Designing a nanobody against a DUF1499 protein from Aquisalinus

The target, a DUF1499 domain-containing protein from Aquisalinus, or possibly one domain of it: MIDFLTFTRPSRPNNYLACTEEHCPKAGCDLPAPVFDVPLAQLVEAWEALIAEQPRLEETARSSDGWQREYVQRTRFLHLPDTITVRFVAGEEGGLPATRVLLHSQARYGYYDFGVNKQRVLGWLADLERRLPLK

The starting nanobody: QVQLVESGGGLVQAGGSLRLSCAASGFTSNIVVMWWYRQAPGKEREWVAAIFVRSGRTWYADSVKGRFTISRDNAKNTVYLQMNSLKPEDTAVYYCNVDVRVSRFRLKEYWGQGTQVTVSA

Backbone model:
Amino acid sequence: MIDFLTFTRPSRPNNYLACTEEHCPKAGCDLPAPVFDVPLAQLVEAWEALIAEQPRLEETARSSDGWQREYVQRTRFLHLPDTITVRFVAGEEGGLPATRVLLHSQARYGYYDFGVNKQRVLGWLADLERRLPLK
Amino acid sequence: QVQLVESGGGLVQAGGSLRLSCAASGFTSNIVVMWWYRQAPGKEREWVAAIFVRSGRTWYADSVKGRFTISRDNAKNTVYLQMNSLKPEDTAVYYCNVDVRVSRFRLKEYWGQGTQVTVSA
């Protein structure tokens, strides 16, 4: 499973990373990791509901604290594996519980992903947001 | 299916301000995320700011935080980029970009033509 603190990204245009300089100091981020104004347990519950709806997706690893998880999603016809890693980071906004989501999606094979990893990261973050109270 | 038209670019002195607009037309009901990107000569295109349409949550690249503001017209599919305290290094072609939900599990990306912003010393 990825260690976000030591992680370096592949040079190929076949991955997408939502993170911060603090959490991914050795990787350039494509998107600042979002912060949601909800406690960690509530965010993870919404995440699990989102994950349960995804086709051809399997959880392949989980950290000992349970807040980092790895998944493989396979393409419909060729069954090509994409690896997704999420990390939930508890914090506060204005003295209230908040949760940051680190999210990486990468094709295991091929040079180009034709925007699939970007679309997965953005689509999953939008669906997660839809499952939570408005800001 | 979605068309994007940027406007508001031009020449401005360092320390000045510009406001870019991007009007989306066509099949716009399922736009999920609206973006501003920029590309300076000889450099790769980079994201600048984003807004999630449903929540209004916004994000900014570190190089523009506190100087640029993305906003959206609630009545229309128009996104704005207010650029204040402009620097010569902000000189680039600025592109509007949208991600549109085309099925339950798929987004499709659309790009505008770009608008030139030039910041003179």
């Amino acid at each position: 499973m990825i260690d976000f603190l030591t992680f370096t990204r592949p040079s190929r245009p076949n991955n997408y990373l939502a993170c911060t300089e603090e959490h991914c100091p050795k990787a350039g981020c494509d998107l600042p990791a979002p912060v949601f104004d909800v406690p960690l347990a509530q965010l993870v519950e919404a995440w699990e509901a989102l994950i349960a709806e995804q086709p051809r997706l399997e959880e392949t690893a989980r950290s000992s604290d349970g807040w980092q998880r790895e998944y493989v999603q396979r393409t419909r016809f060729l069954h090509l594996p994409d690896t997704i890693t999420v990390r939930f980071v508890a914090g506060e906004e204005g003295g209230l519980p908040a949760t940051r989501v680190l999210l990486h999606s990468q094709a295991r094979y091929g040079y180009y992903d034709f925007g699939v990893n970007k679309q997965r990261v953005l689509g999953w973050l939008a669906d997660l947001e839809r499952r939570l109270p408005l800001k | 299916q979605v068309q994007l038209v940027e406007s508001g670019g031009g020449l401005v002195q360092a320390g000045g301000s510009l406001r870019l607009s991007c009007a989306a037309s066509g099949f716009t009901s399922n736009i999920v995320v609206m973006w501003w990107y920029r590309q300076a000569p000889g450099k790769e295109r980079e994201w600048v700011a984003a807004i999630f349409v449903r929540s209004g949550r916004t994000w900014y690249a570190d190089s523009v935080k506190g100087r640029f503001t993305i906003s959206r017209d609630n009545a229309k599919n128009t996104v704005y980029l207010q650029m204040n305290s402009l620097k010569p290094e902000d000189t680039a072609v600025y592109y509007c970009n949208v991600d549109v939900r085309v099925s339950r599990f798929r987004l499709k990306e659309y790009w505008g033509q770009g608008t030139q912003v030039t910041v003179s010393a």

The site centres on a target helix running from Lys118 to Arg130, which presents the hydrophobic Leu122, Leu125 and Ala126 among polar and charged neighbours. Beside it lie the strand residue Tyr16 and loops carrying Asp30 to Pro34, Gln54, Pro55 and Leu134. The binder meets this surface with all three CDR loops and part of its framework. Residues are numbered sequentially along each chain, without an antibody numbering scheme.

All structures and all gains or losses in binding described here come from computation, and no experiment has checked them. Each round modifies the best design so far and is compared with it.

Round 1. What does E109W, in the binder's CDR3, do? Result: it is predicted to impair binding severely. Glu109 forms a salt bridge with the target's Lys118, and the variant cannot be placed reliably on the target. Tryptophan removes the negative charge and adds a bulky ring, either of which could explain the loss. Glu109 stays.

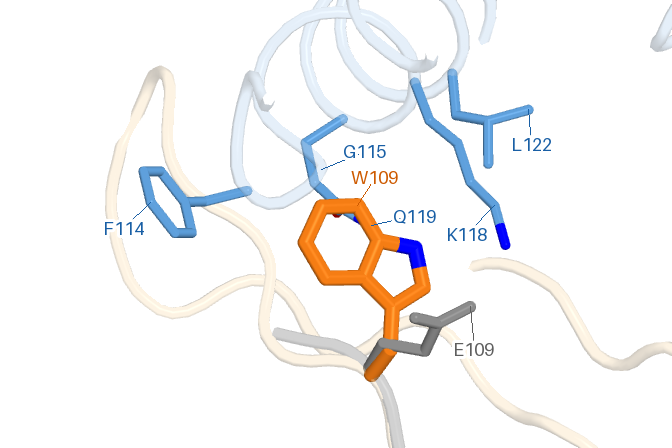
E109W laid onto the earlier design's pose near target Lys118, Gln119 and Leu122, with the old side chain gray, the new one orange and target residues blue. Each close-up shows one of several predicted models, with close polar atoms joined by dashes; the discussion ignores those that don't recur across predictions.

Round 2. How does the CDR3 substitution F105T fare? Result: the modelled interaction gets weaker. The binder's Phe105 lies against the target's Gln54 and Pro55, whereas threonine reaches only Pro55. The smaller side chain probably covers too little of this loop with nothing to compensate, and it is not kept.

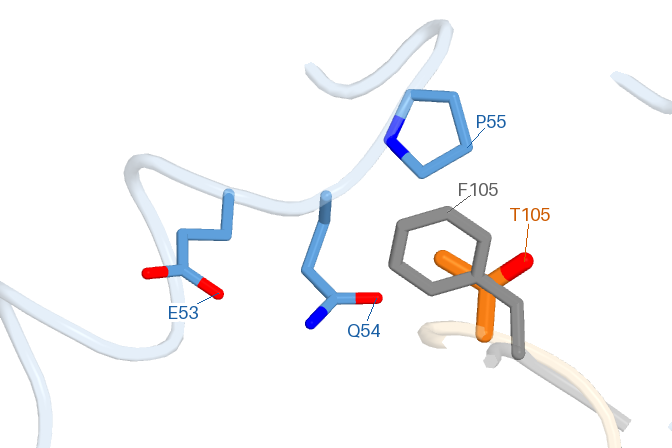
F105T beside target Glu53, Gln54 and Pro55.

Round 3. What follows from F52N, R54Q and R57Q together in CDR2? Result: the modelled interface deteriorates sharply. In the starting binder, Phe52 rests on the target's Leu125, Ala126 and Glu129. Arg54 hydrogen-bonds to the Glu129 backbone, and Arg57 forms a salt bridge with its side chain. Neutral amides offer neither an aromatic surface nor a positive charge, but no dependable pose emerges to show which loss matters. All three are discarded.

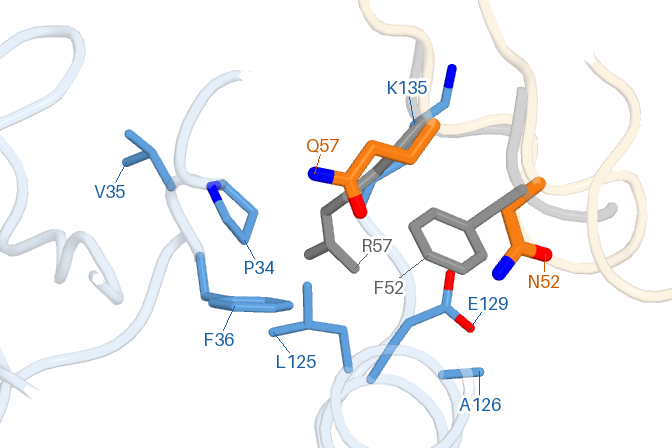
R57Q and F52N laid onto the earlier design's pose, near target Phe36, Leu125, Ala126 and Glu129.

Round 4. What is the effect of F105N in CDR3? Result: it is predicted to be harmful. The phenylalanine's contacts with the target's Gln54 and Pro55 give way to an uncertain binding arrangement. As with threonine, a small polar side chain on its own seems a poor replacement for the ring. Phe105 remains.

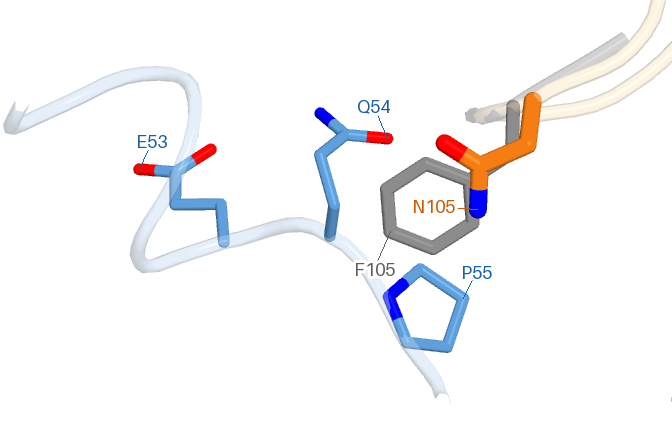
F105N with target Glu53, Gln54 and Pro55.

Round 5. How does the binder respond to S55P in CDR2 with D99G and R101S in CDR3? Result: its predicted binding scores far below that of the best design so far, with no trustworthy pose. Ser55 hydrogen-bonds to the target's Glu129 through both side chain and backbone, and proline has neither a hydroxyl nor a backbone NH to donate. R101S removes a salt bridge to the target's Asp127, while Asp99 only grazes Lys118 and Leu122. The blame cannot be divided, and the set is dropped.

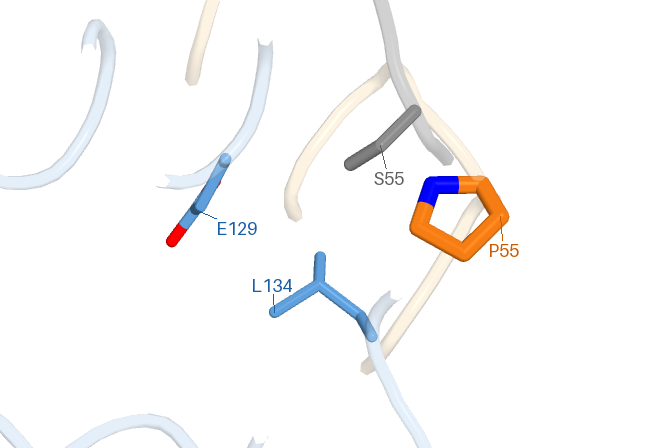
S55P next to target Glu129 and Leu134.

Round 6. What happens with F52Y and R54S in CDR2 plus N97Y in CDR3? Result: the modelled interaction becomes much weaker, and the binder's position is unresolved. Tyr52 adds a hydroxyl where phenylalanine meets the target helix, Ser54 gives up arginine's long reach, and Tyr97 puts a large ring where asparagine only brushes the target's Lys118. Crowding is plausible, though no substitution is tested alone. None is retained.

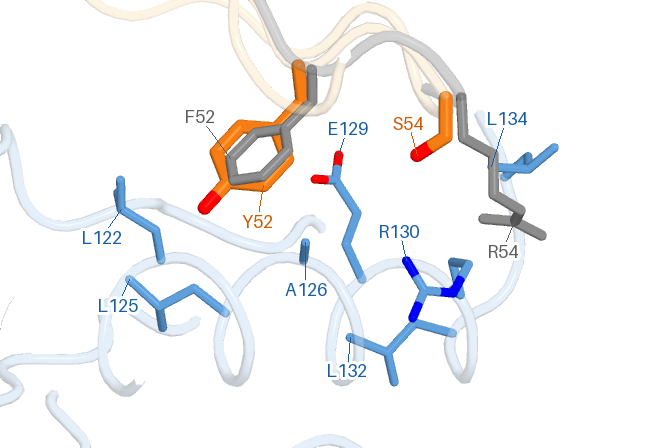
F52Y and R54S near target Leu125, Ala126, Glu129, Arg130 and Leu134.

Round 7. What comes of pairing S55N in CDR2 with D99Q in CDR3? Result: the pair is predicted to impair binding greatly, and no convincing complex forms in the model. Asparagine can donate hydrogen bonds, but may not fit where the compact Ser55 meets the target's Glu129. Glutamine also lengthens the binder's side chain near Lys118 and Leu122, so the cause remains open. Both are set aside.

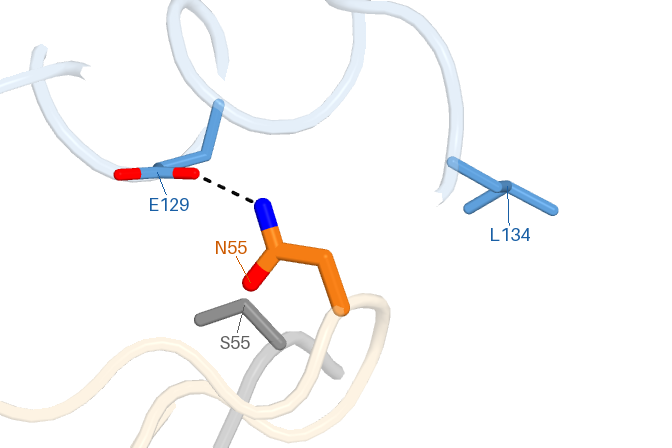
S55N alongside target Glu129 and Leu134.

Round 8. What does R54G do by itself in CDR2? Result: it is predicted to improve binding greatly. Arg54 hydrogen-bonds to the backbone of the target's Glu129 and leans on Arg130 and Leu134. Glycine makes no lasting contact, and the binder's Arg57 also loses its contact with the target's Phe36, so the contacts do not explain the gain. Glycine may let the loop turn more easily, or it may help to remove a positive charge near Arg130. R54G is carried forward.

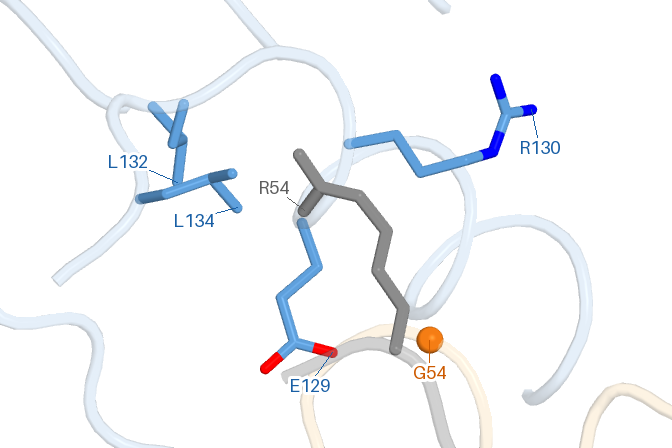
R54G near target Glu129, Arg130, Leu132 and Leu134.

Round 9. How do D99N and V100A in CDR3 affect the design? Result: together they are predicted to be helpful. In the best design so far, Asp99 hydrogen-bonds to the target's Gln119, and asparagine preserves that bond at similar size without the charge. Neither valine nor alanine at binder position 100 engages the target consistently. With contacts unchanged, the source of the gain is unclear. Both substitutions are kept.

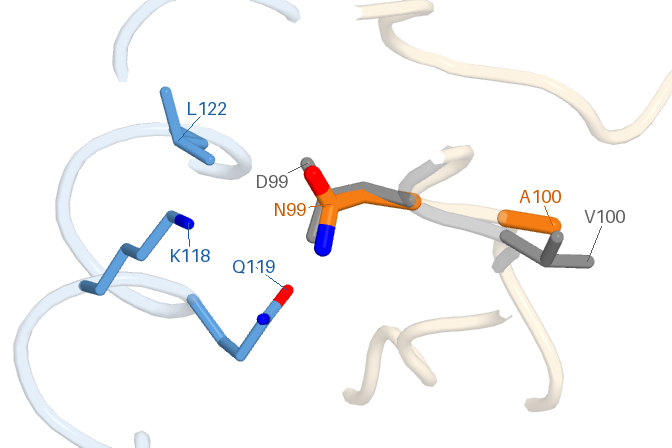
D99N and V100A with target Lys118, Gln119 and Leu122.

Round 10. What is the outcome of F105P in CDR3? Result: the modelled interface deteriorates badly. Phe105 now spans the target's Glu53, Gln54 and Pro55, while the proline variant has no reliable placement. Proline removes the aromatic surface and restricts the backbone, which this version of the loop apparently cannot accommodate. The design is left as it was.

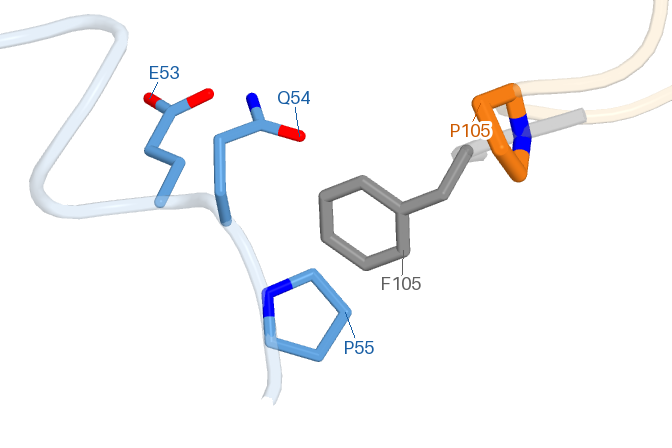
F105P beside target Glu53, Gln54 and Pro55.

Round 11. What about S29D in CDR1 with F105P and R106D in CDR3? Result: in predicted binding, the variant scores above the best design so far. Of the target residues that phenylalanine covered, Pro105 retains only Pro55. Asp106 lightly touches Gln119, where arginine had no persistent contact, and binder position 29 stays out of steady contact.

The interface also shifts elsewhere. The binder's Phe52 trades the target's Leu125 for Leu31 and Leu122, and Arg57 gains a hydrogen bond to the Pro32 backbone, while framework Trp47 lets go of Pro32 and the Asp30 backbone. Since F105P alone is predicted to be very harmful, one or both aspartates evidently change its effect, perhaps through loop shape or charge. All three are carried forward.

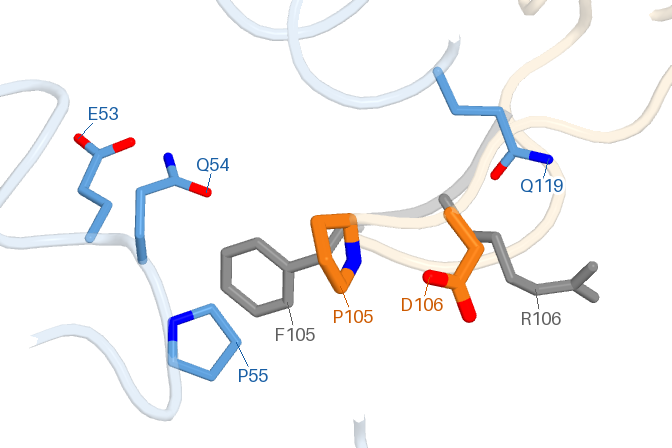
F105P and R106D with target Glu53, Gln54, Pro55 and Gln119.

Round 12. How do F52L in CDR2 and R104N in CDR3 fare together? Result: the pair is predicted to be harmless, with no clear gain. Phe52 touches the target's Leu31, Leu122, Ala126 and Glu129, but leucine keeps only Ala126, and the binder's Val33 loses Leu122. Arg104, by now salt-bridged to the target's Asp127, also sits near the like-charged Arg130. Asparagine gives up both the attraction and the repulsion, and hydrogen-bonds to the target's Glu53 backbone and, through its own backbone, to Arg76. Gains and losses may cancel. The pair is not adopted.

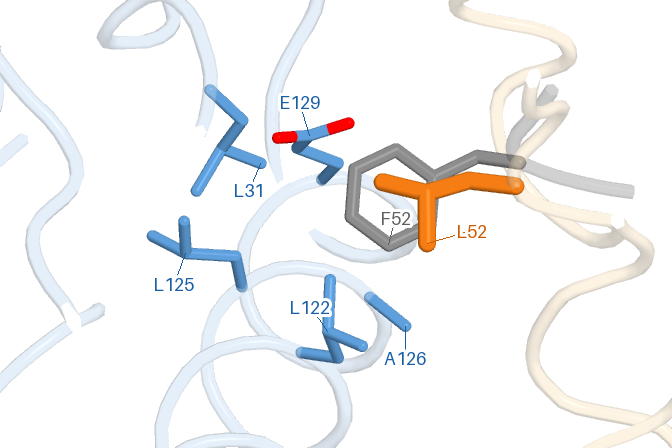
F52L among target Leu31, Leu122, Leu125, Ala126 and Glu129.

Round 13. What does L107Y do in CDR3? Result: the modelled interaction weakens. Leu107 rests against the target's Gln119 and hydrogen-bonds to it through the backbone. Tyrosine touches Gln119 and Gly123 but loses that bond, suggesting that the larger ring displaces the loop. The binder's Arg101 and Arg104 are no longer close to the target's Arg130, yet this relief is apparently insufficient. Leu107 stays.

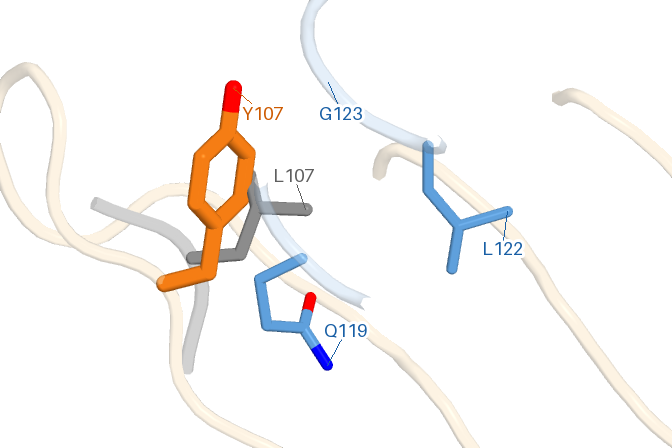
L107Y with target Gln119, Leu122 and Gly123.

Round 14. What is the effect of W35F in CDR1? Result: it is predicted to be very harmful. The binder's Trp35 lies against the target's Lys118 and Leu122, and with phenylalanine the model finds no secure pose. An aromatic ring as such is therefore not enough, and the broader indole is probably needed to fill this space. Trp35 is retained.

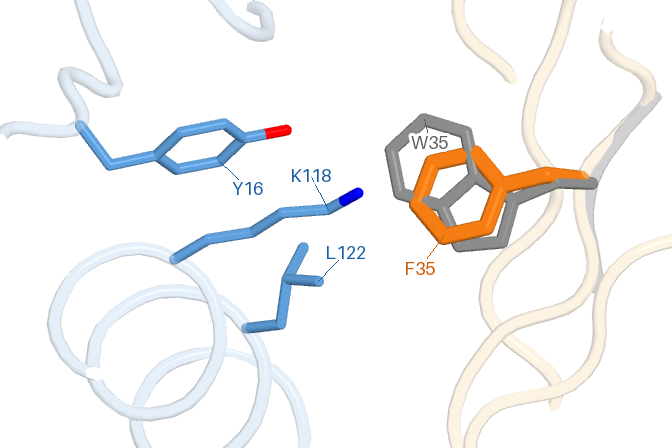
W35F laid onto the earlier design's pose, near target Tyr16, Lys118 and Leu122.

Round 15. What follows from W35N in CDR1 with N99D and D106Y in CDR3? Result: predicted binding is severely impaired, and the complex cannot be modelled with confidence. Asn99 and Asp106 make only glancing contact with the target's Leu122 and Gln119, respectively, whereas Trp35 sits firmly on the helix. Given round 14, losing the indole is the likeliest cause, though the other substitutions may contribute. None is kept.

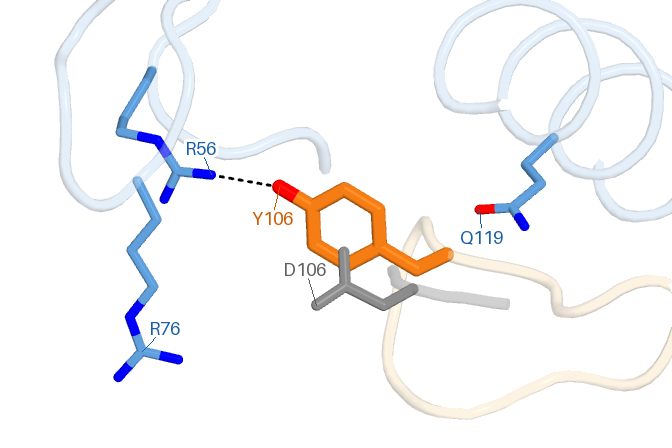
D106Y near target Arg56, Arg76 and Gln119.

Round 16. How does F52Q in CDR2 compare? Result: the modelled interface deteriorates greatly, leaving the binder's placement in doubt. Phe52 connects the target's Leu31 with Leu122, Ala126 and Glu129, a largely nonpolar surface that suits an amide poorly. Leucine's tolerance here, albeit alongside R104N, suggests that hydrophobic character matters more than the ring itself. Phe52 remains.

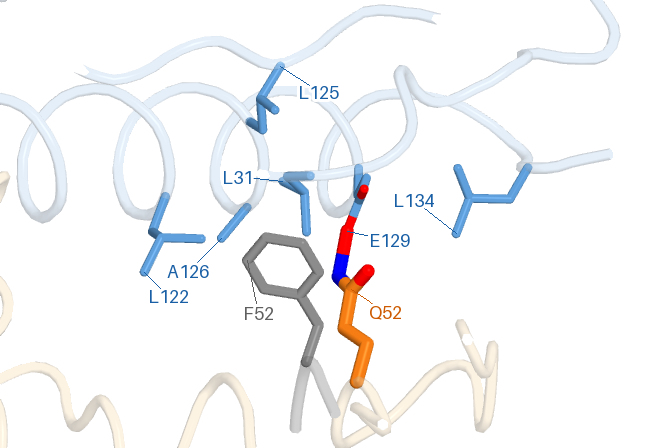
F52Q surrounded by target Leu31, Leu122, Ala126 and Glu129.

Round 17. What comes of S55D and R57Y in CDR2 with L107F in CDR3? Result: the variant's predicted binding scores far below that of the best design so far, and its pose is uncertain. Aspartate puts a negative charge where Ser55 hydrogen-bonds to the target's Glu129. Tyrosine removes the salt bridge from Arg57 to that same glutamate and may disturb its contacts with Pro32, Pro34 and Leu134. Phenylalanine could unsettle the bond to Gln119, as tyrosine does in round 13. The effects cannot be separated, and all three are discarded.

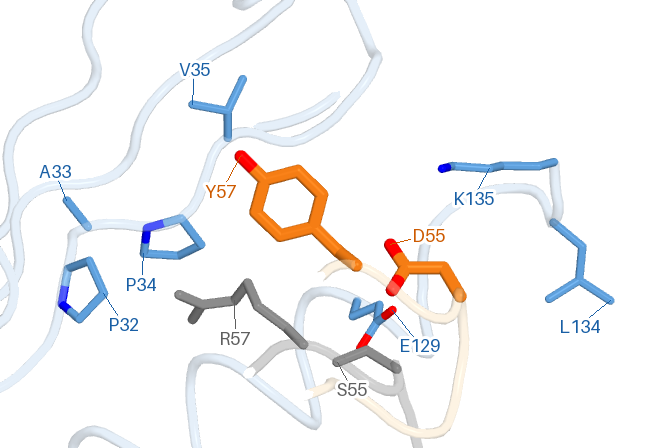
R57Y and S55D near target Pro32, Pro34, Glu129 and Leu134.

The best design overall comes from round 11 and carries S29D, R54G, D99N, V100A, F105P and R106D. Its interface is modelled with confidence, and it is predicted to bind far better than the starting nanobody.

Its sequence: QVQLVESGGGLVQAGGSLRLSCAASGFTDNIVVMWWYRQAPGKEREWVAAIFVGSGRTWYADSVKGRFTISRDNAKNTVYLQMNSLKPEDTAVYYCNVNARVSRPDLKEYWGQGTQVTVSA

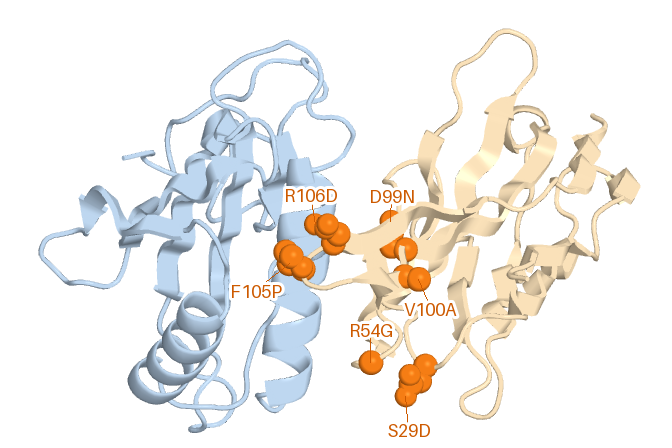
The whole final complex, with the target pale blue, the binder pale orange and side chains that differ from the start as orange spheres.

What does this target want from a binder? The predictions favor hydrophobic cover over the target's Leu122 and Leu31, supplied by the binder's Val33, Trp35, Phe52 and Trp59. Position 35 appears to need tryptophan, and position 52 a nonpolar side chain.

Around that core, the modelled complex favors complementary polar partners. The binder's small hydrogen-bonding Ser55 and positive Arg57 meet the target's Glu129, though both are only ever varied in combination. Arg101 and Arg104 pair with Asp127, with position 104 apparently replaceable. Tyr37 hydrogen-bonds to Lys118, and Leu107 holds Gln119 through its backbone. Away from these anchors, the predictions favor glycine at binder position 54, Asn99 with Ala100, and proline at 105 when Asp29 and Asp106 accompany it.

They argue against shrinking Trp35, a polar amide at 52, tyrosine at 107, tryptophan in place of Glu109, and replacing Phe105 alone with a small residue. More contacts are not always predicted to be better, and a substitution's value can depend on the rest of the binder.